Helical minibinder recognition of a bacterial Schlafen AlbA-2 domain-containing protein

The exposed face of a β-sheet poses a mixed chemical problem: a binder has to cover nonpolar side chains while accommodating the charges and free backbone groups around them. Here that surface belonged to a bacterial Schlafen AlbA-2 domain-containing protein, and its partner was a helical minibinder of 85 residues.

Target sequence: MKSETNRIEYKQQLINDLEKEAVAFLNYHEGGIIYIGINKTGKVVGVSDTDGDMLKIKDRLKNNIMPSCTGLFDVAVENLESKDLIKITLASGTEKPY

Starting binder sequence: SRPIREIEELKKEVLAAKTGEEAFRLIENVLAEMAMRDSSLAELVIKGYGVQRGINESSDSDEEKIRKMAAVLDKMRAIAVEMAQ

The two are predicted to dock like this:
Amino acid sequence: MKSETNRIEYKQQLINDLEKEAVAFLNYHEGGIIYIGINKTGKVVGVSDTDGDMLKIKDRLKNNIMPSCTGLFDVAVENLESKDLIKITLASGTEKPY
Amino acid sequence: SRPIREIEELKKEVLAAKTGEEAFRLIENVLAEMAMRDSSLAELVIKGYGVQRGINESSDSDEEKIRKMAAVLDKMRAIAVEMAQ
């Protein structure tokens, strides 16, 4: 049975389990990246409401994870293949466990 | 040229790996660090990681996975060279 955590996650769209995925990276000693707008096979599909999803992500990460991970995440837009993606970068948490 | 050097060193480590999973984890760590430090590397990372993960998830033997992963690193190095020009 494997017990490692992935460092890069692809998500086709913003999902209800965002906080669970983010917590896994905050608890990992090297952090990680979640790309939204890429399917399981690595195909760039894009995000339809980039601004709306950005606001939701920032709000959820700020308010729904304890202890606070403010200052430990970055949410940015990247454009690839003329489509917008959302890149969530999570540092290793300083107040583990989360 | 930093991405080029990293891919060159990574290929050596991948070819020395004992399993496909070990090789993949070496690749994943390098690609994640690239993406964290430099958004201009996004295309290299996203396309490379997707292909490499697909190889790791296949039913190929460890030896075949490692050979395929190394071949993909050659392609990724070529992309990194092009990006540096």

The target's strands presented Ile8, Tyr10, Ile33, Tyr35 and Leu80 alongside the charged Glu78 and Lys87, and its loops added Asn6, Arg7, Glu30 and Ile38. The binder met this site with its second and third helices. All structures, and all verdicts on whether binding rose, fell or held, came from computation and were not measured. Each variant was made from, and compared with, the best design so far, called the working design.

Variant 1. Glu28Ser/Val45Trp altered both interface helices. Glu28, in helix 2, had lain against target Asn6 and Arg7 and hydrogen-bonded to the Arg7 backbone; Val45, in helix 3, had grazed target Ile8, Tyr10 and Tyr35. The variant ranked far lower and could not be placed reliably on the target. Serine may have been too short for the hydrogen bond, or tryptophan too large for its space.

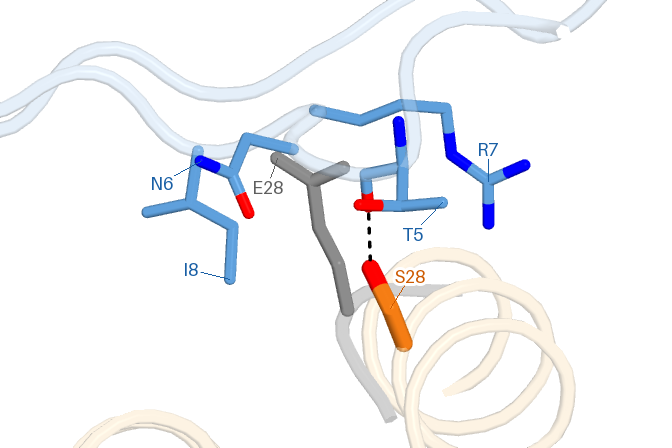
Glu28Ser is shown near target Asn6, Arg7 and Ile8, with the old side chain gray, the new one orange and target residues blue. In every panel, a dashed line is a polar contact in that particular model; the text goes by what most predictions agree on, which may be fewer bonds.

Variant 2. Leu31Tyr/Ile46Thr replaced a helix 2 leucine that just reached target Ile8 and a helix 3 isoleucine nestled against target Tyr35, Ile38 and Leu80, its backbone hydrogen-bonded to target Tyr10. Predicted binding was greatly reduced, and no dependable complex emerged. A smaller, polar threonine plausibly covered the nonpolar patch poorly, although the added tyrosine could also have interfered.

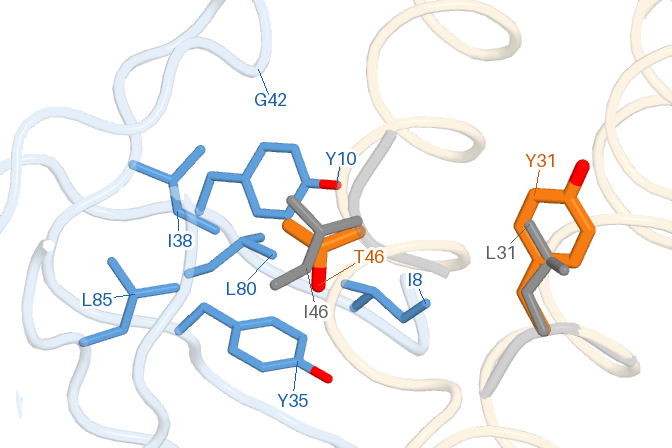
Leu31Tyr/Ile46Thr is laid onto the earlier design's pose beside target Ile8, Tyr10, Tyr35, Ile38 and Leu80.

Variant 3. In Asn29Asp/Val81Ile, the helix 2 asparagine had lightly touched target Arg7 and Glu30, whereas the helix 4 valine had no lasting contact. The ranking was about the same, and the starting design was kept. Asp29 formed a salt bridge with target Arg7, but binder Arg53 lost its hydrogen bond to the backbone of target Lys40, perhaps offsetting the gain.

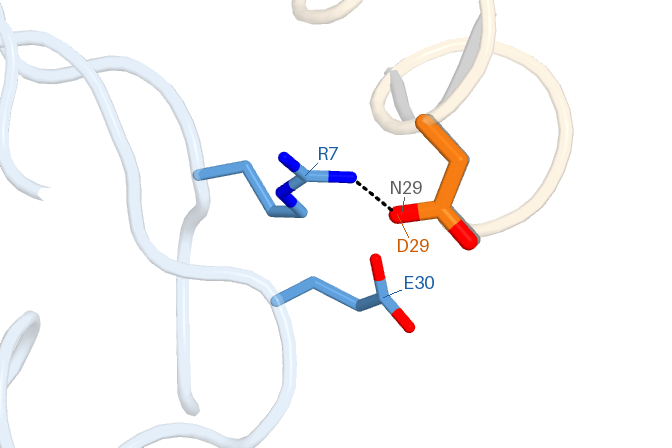
Asn29Asp is shown with target Arg7 and Glu30.

Variant 4. Ala42Asp/Asn56Tyr changed two helix 3 residues, of which only Ala42 had touched the target, marginally, at Glu78. This variant ranked higher and became the working design. Asp42 lay against target Tyr35 and Lys87, hydrogen-bonding to the first and forming a salt bridge with the second. These bonds probably outweighed the nearby negative charge of target Glu78 and the lost contact between binder Met36 and target Gly32. Tyr56 made no steady contact, but its contribution was not tested separately.

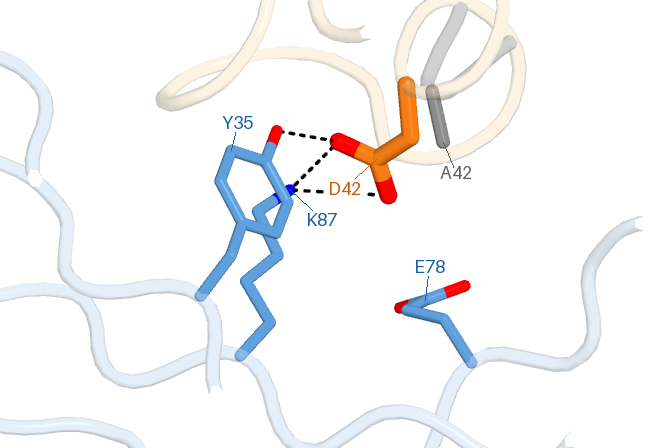
Ala42Asp is shown with target Tyr35, Glu78 and Lys87.

Variant 5. Glu28Met/Asn29Leu put nonpolar side chains in place of the glutamate bonded to the backbone of target Arg7 and the asparagine that brushed the same residue. By the score it was far inferior, and its binding geometry was uncertain. Methionine cannot reproduce a carboxylate's hydrogen bonding, a likely cost beside this polar loop, though leucine may have shared the blame.

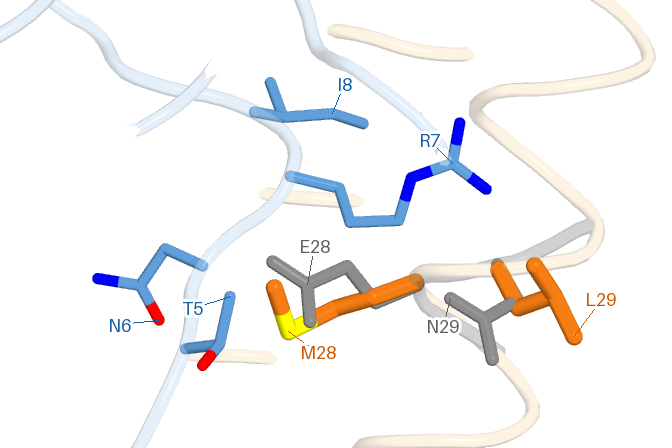
Glu28Met/Asn29Leu is superimposed on the earlier design's pose near target Thr5, Asn6, Arg7 and Ile8.

Variant 6. Ala32Phe/Ile46Phe introduced two aromatic rings. Ala32, in helix 2, had rested on target Arg7 and Ile8, and Ile46 on target Tyr35, Ile38 and Leu80. The pair ranked far lower and yielded no trustworthy arrangement of the two proteins. One or both rigid rings probably exceeded the room between helix and sheet.

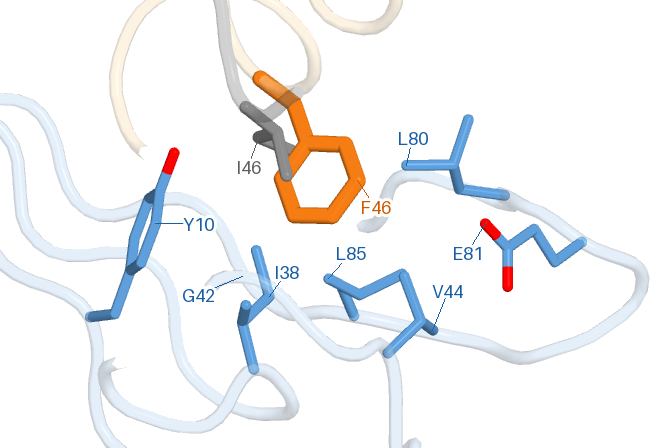
Ile46Phe is shown among target Tyr10, Ile38, Leu80 and Leu85.

Variant 7. Arg25Ser/Arg53Gln removed two positive charges. In the working design, Arg25 of helix 2 had skimmed target Glu4 and Thr5, while Arg53 of helix 3 hydrogen-bonded to the backbone of target Lys40. Predicted binding was reduced. Ser25 had no persistent contact and Gln53 only grazed target Tyr10 and Lys40, suggesting that the shorter side chains reached these outlying partners poorly.

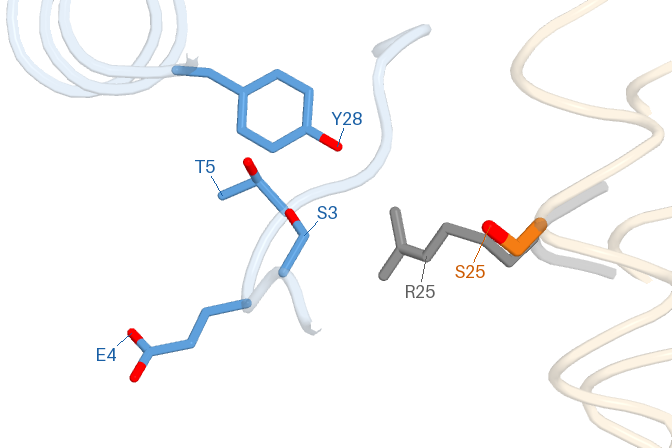
Arg25Ser is shown with target Ser3, Glu4, Thr5 and Tyr28.

Variant 8. Arg25Met/Asn29Thr exchanged two residues with light contacts, Arg25 to target Glu4 and Thr5 and Asn29 to target Arg7. The result was inferior by the score. Met25 just reached target Thr5 and Thr29 had no steady partner, although binder Arg53 gained a hydrogen bond to target Asn6. As in variant 7, losing a positive charge near target Glu4 may have mattered.

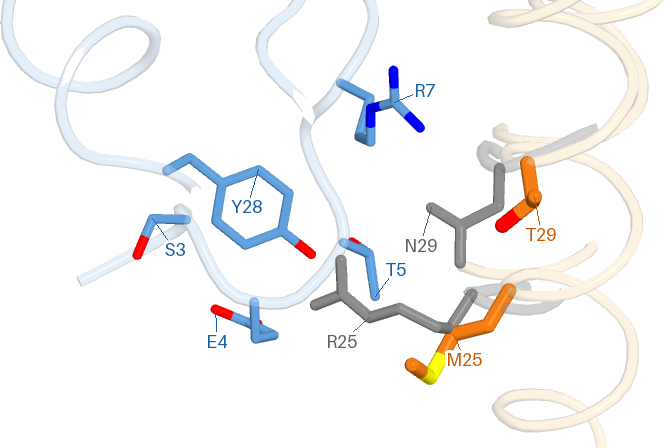
Arg25Met/Asn29Thr is shown beside target Glu4, Thr5 and Arg7.

Variant 9. Ala32Val/Gln52Met enlarged the alanine lying on target Arg7 and Ile8 and replaced a helix 3 glutamine that had no regular contact. Predicted binding improved, and both substitutions entered the working design. Val32 kept the same partners, while Met52 stayed out of contact. Binder Met36 regained target Gly32, and binder Lys47 formed a salt bridge with target Glu81. Valine may have filled its space more snugly, but an indirect effect of Met52 could not be excluded.

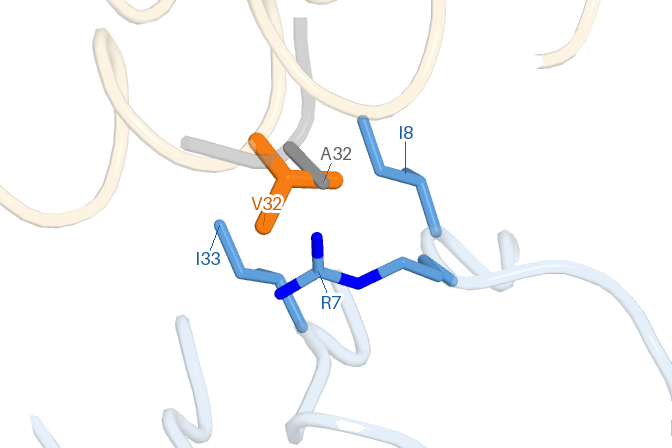
Ala32Val is shown with target Arg7, Ile8 and Ile33.

Variant 10. Asn29Asp/Tyr49Phe changed an asparagine now hydrogen-bonded to target Arg7 and removed the hydroxyl from a helix 3 tyrosine seated on target Ile8 and Tyr10. Predicted binding was essentially unchanged, so neither was adopted. Asp29 paired with target Arg7, close to the like charge of target Glu30, and Phe49 kept the ring's contacts. Binder Glu28 gained a hydrogen bond to the backbone of target Ile8, and binder Val32 reached target Gly32. Small gains and losses may have cancelled.

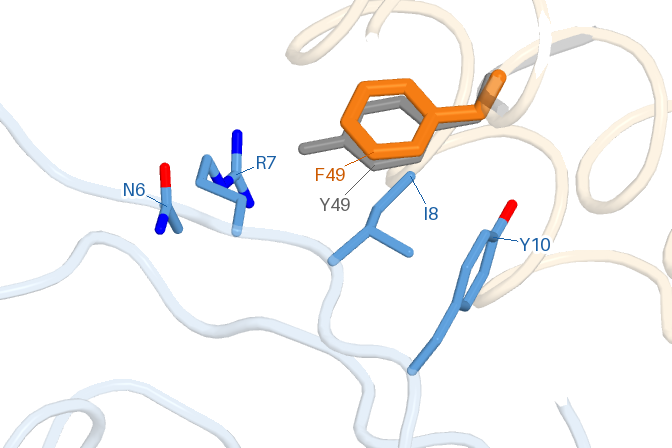
Tyr49Phe is shown with target Asn6, Arg7, Ile8 and Tyr10.

Variant 11. Val45Ala/Tyr49Phe trimmed two side chains facing target Ile8 and Tyr10, which the valine had touched lightly and the tyrosine more fully. It ranked lower. Phe49 kept both partners, but Ala45 retained only a glancing contact with target Tyr10. The hydrogen bond from binder Arg25 to target Asn6 disappeared, as did the salt bridge from binder Glu33 to target Arg7. The reduced bulk may have subtly shifted the helices.

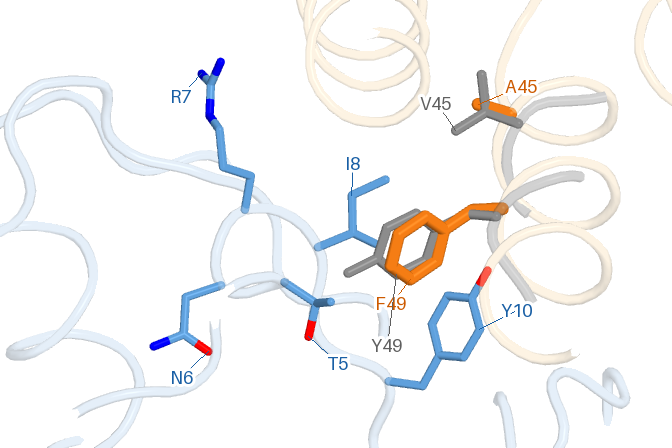
Val45Ala/Tyr49Phe is shown near target Asn6, Arg7, Ile8 and Tyr10.

Variant 12. Asn29Tyr/Ser39Tyr replaced the asparagine bonded to target Arg7 and a helix 3 serine at the fringe of target Glu78 and Lys87. Predicted binding fell sharply. Tyr39 hydrogen-bonded to target Asp74 and lay across target Ala76, Glu78 and Lys87, yet Tyr29 merely brushed target Arg7 and Glu30, and binder Tyr49 lost its packing against target Tyr10. The new peripheral contacts apparently came at the expense of more valuable ones.

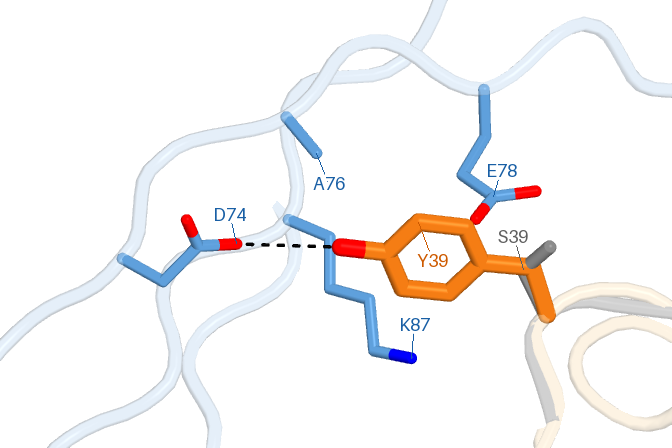
Ser39Tyr is shown with target Asp74, Ala76, Glu78 and Lys87.

Variant 13. Phe24Leu/Val32Leu altered helix 2, where Phe24 had scarcely reached target Asn6 and Val32 rested on target Arg7 and Ile8. The variant ranked about level with the working design and was not retained. Leu24 had no stable contact, whereas Leu32 extended its packing to target Gly32 and Ile33. This gain may have been balanced by the loss of the links from binder Arg25 to target Asn6 and binder Glu33 to target Arg7.

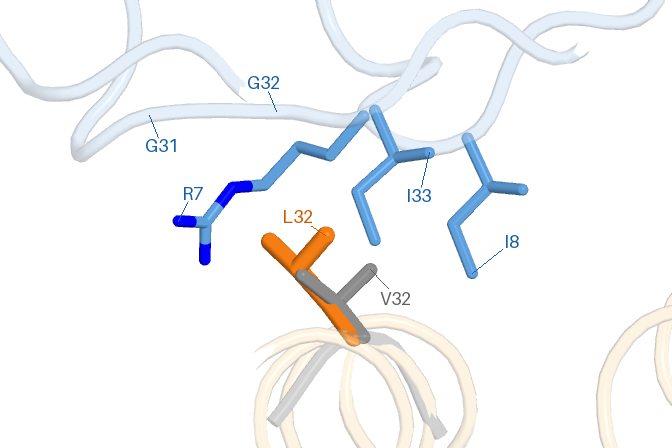
Val32Leu is shown with target Arg7, Ile8, Gly32 and Ile33.

Variant 14. Asn29Asp/Gly50Ala changed two hydrogen-bonding residues: Asn29 had engaged target Arg7, and the backbone of Gly50, in helix 3, target Tyr10. Superior by the score, it became the working design. Asp29 again formed its salt bridge with target Arg7 near target Glu30, and Ala50 lightly touched target Tyr10, Thr41 and Gly42. Binder Ile46 gained packing against target Tyr10, and binder Lys47 a hydrogen bond to the backbone of target Gly42. Since Asn29Asp had brought no net gain in two other pairings, alanine plausibly contributed, perhaps by steadying the helix, though it was never tested alone.

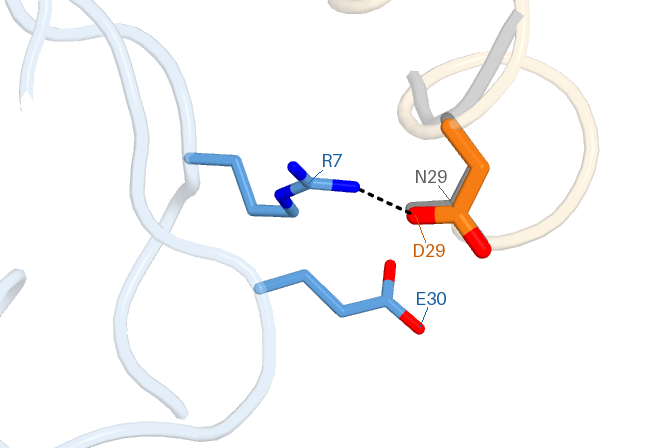
Asn29Asp is shown beside target Arg7 and Glu30.

Variant 15. Arg25Val/Tyr49Arg replaced the arginine hydrogen-bonded to target Asn6 and the ring covering target Ile8 and Tyr10. The ranking was far lower, with no credible placement of the binder. A flexible, charged arginine was probably a poor cover for that largely nonpolar surface, and losing Arg25 may have added to the cost.

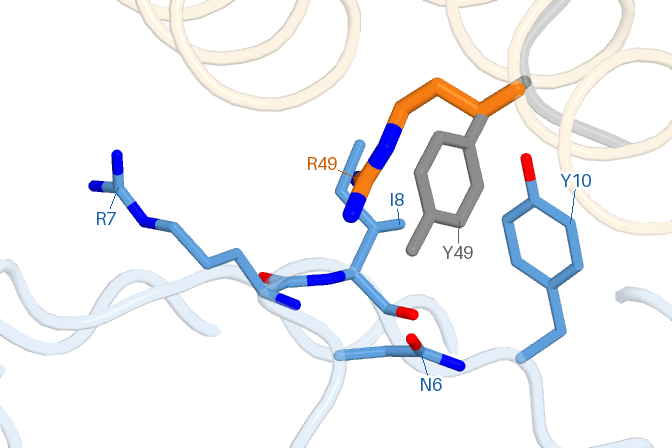
Tyr49Arg is laid onto the earlier design's pose near target Asn6, Arg7, Ile8 and Tyr10.

Variant 16. Glu28Tyr/Ile46Phe substituted aromatic residues for the glutamate bonded to the backbone of target Arg7 and the isoleucine now set against target Tyr10, Tyr35, Ile38 and Gly42. It proved far inferior by the score, and the complex could not be modelled with confidence. Loss of the carboxylate and crowding at position 46 were both reasonable explanations, consistent with earlier variants.

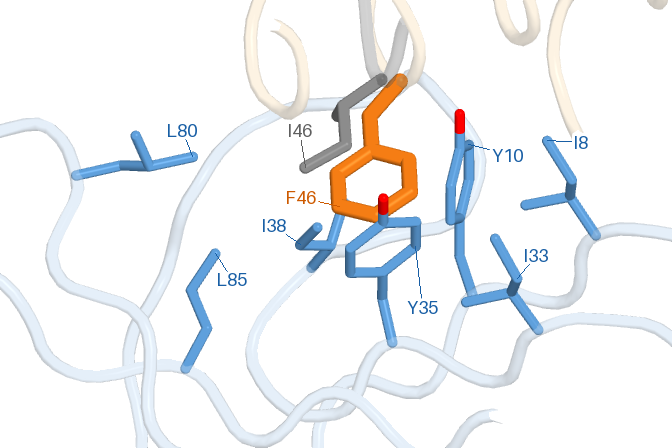
Ile46Phe is superimposed on the earlier design's pose among target Tyr10, Tyr35, Ile38 and Leu80.

Variant 17. Glu28Asp/Tyr49Phe shortened the acid lying against target Asn6 and Arg7 and took the hydroxyl from the ring on target Ile8 and Tyr10. Predicted binding was reduced. Asp28 nevertheless kept its packing and its hydrogen bond to the target backbone, and Phe49 kept both partners while adding target Asn6. The contacts did not explain the decline.

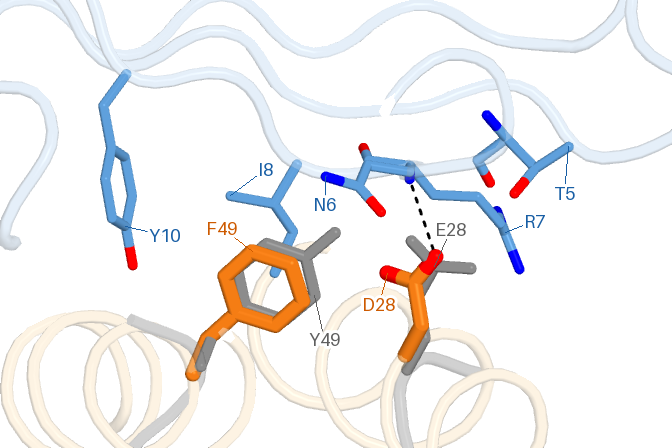
Glu28Asp/Tyr49Phe is shown with target Asn6, Arg7, Ile8 and Tyr10.

The best design overall was variant 14, which carried Asn29Asp/Ala32Val/Ala42Asp/Gly50Ala/Gln52Met/Asn56Tyr. It ranked far higher than the starting design, and its interface was predicted with confidence.

Final binder sequence: SRPIREIEELKKEVLAAKTGEEAFRLIEDVLVEMAMRDSSLDELVIKGYAVMRGIYESSDSDEEKIRKMAAVLDKMRAIAVEMAQ

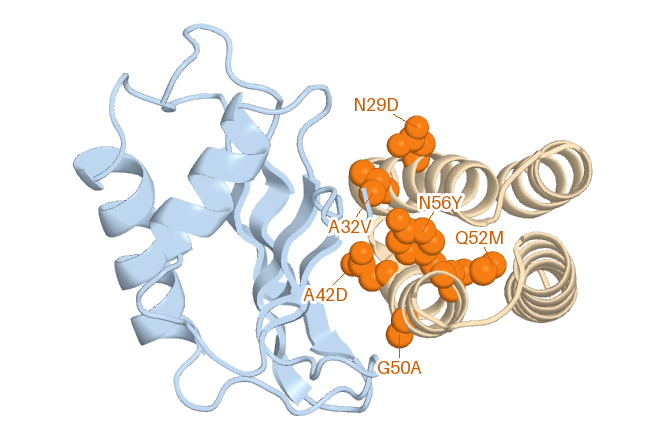
The whole final complex is shown with the target pale blue, the binder pale orange and the side chains that differ from the start as orange spheres.

The predictions favored a closely fitted nonpolar center bordered by specific polar bonds. On binder helix 3, this meant a branched aliphatic Ile46 against target Tyr10, Tyr35 and Ile38, an aromatic Tyr49 over target Ile8 and Tyr10, and a short acid, Asp42, joining target Tyr35 and Lys87. Valine at position 45 and alanine at 50 completed that face. On helix 2, the preferred arrangement had Glu28 bonded to the backbone of target Arg7, binder Asp29 and Glu33 paired with that arginine's charge, and binder Arg25 reaching target Asn6. A medium-sized aliphatic residue, valine or leucine, suited binder position 32.

The predictions disfavored variants that replaced binder Arg25, Glu28 or Ile46, put a charge at position 49, or introduced aromatic bulk at positions 29, 31, 32, 39 or 45. Because substitutions came in pairs, these preferences remained inferences about individual residues. The gains in predicted binding came with modest enlargements of small interface residues that left the main anchors in place.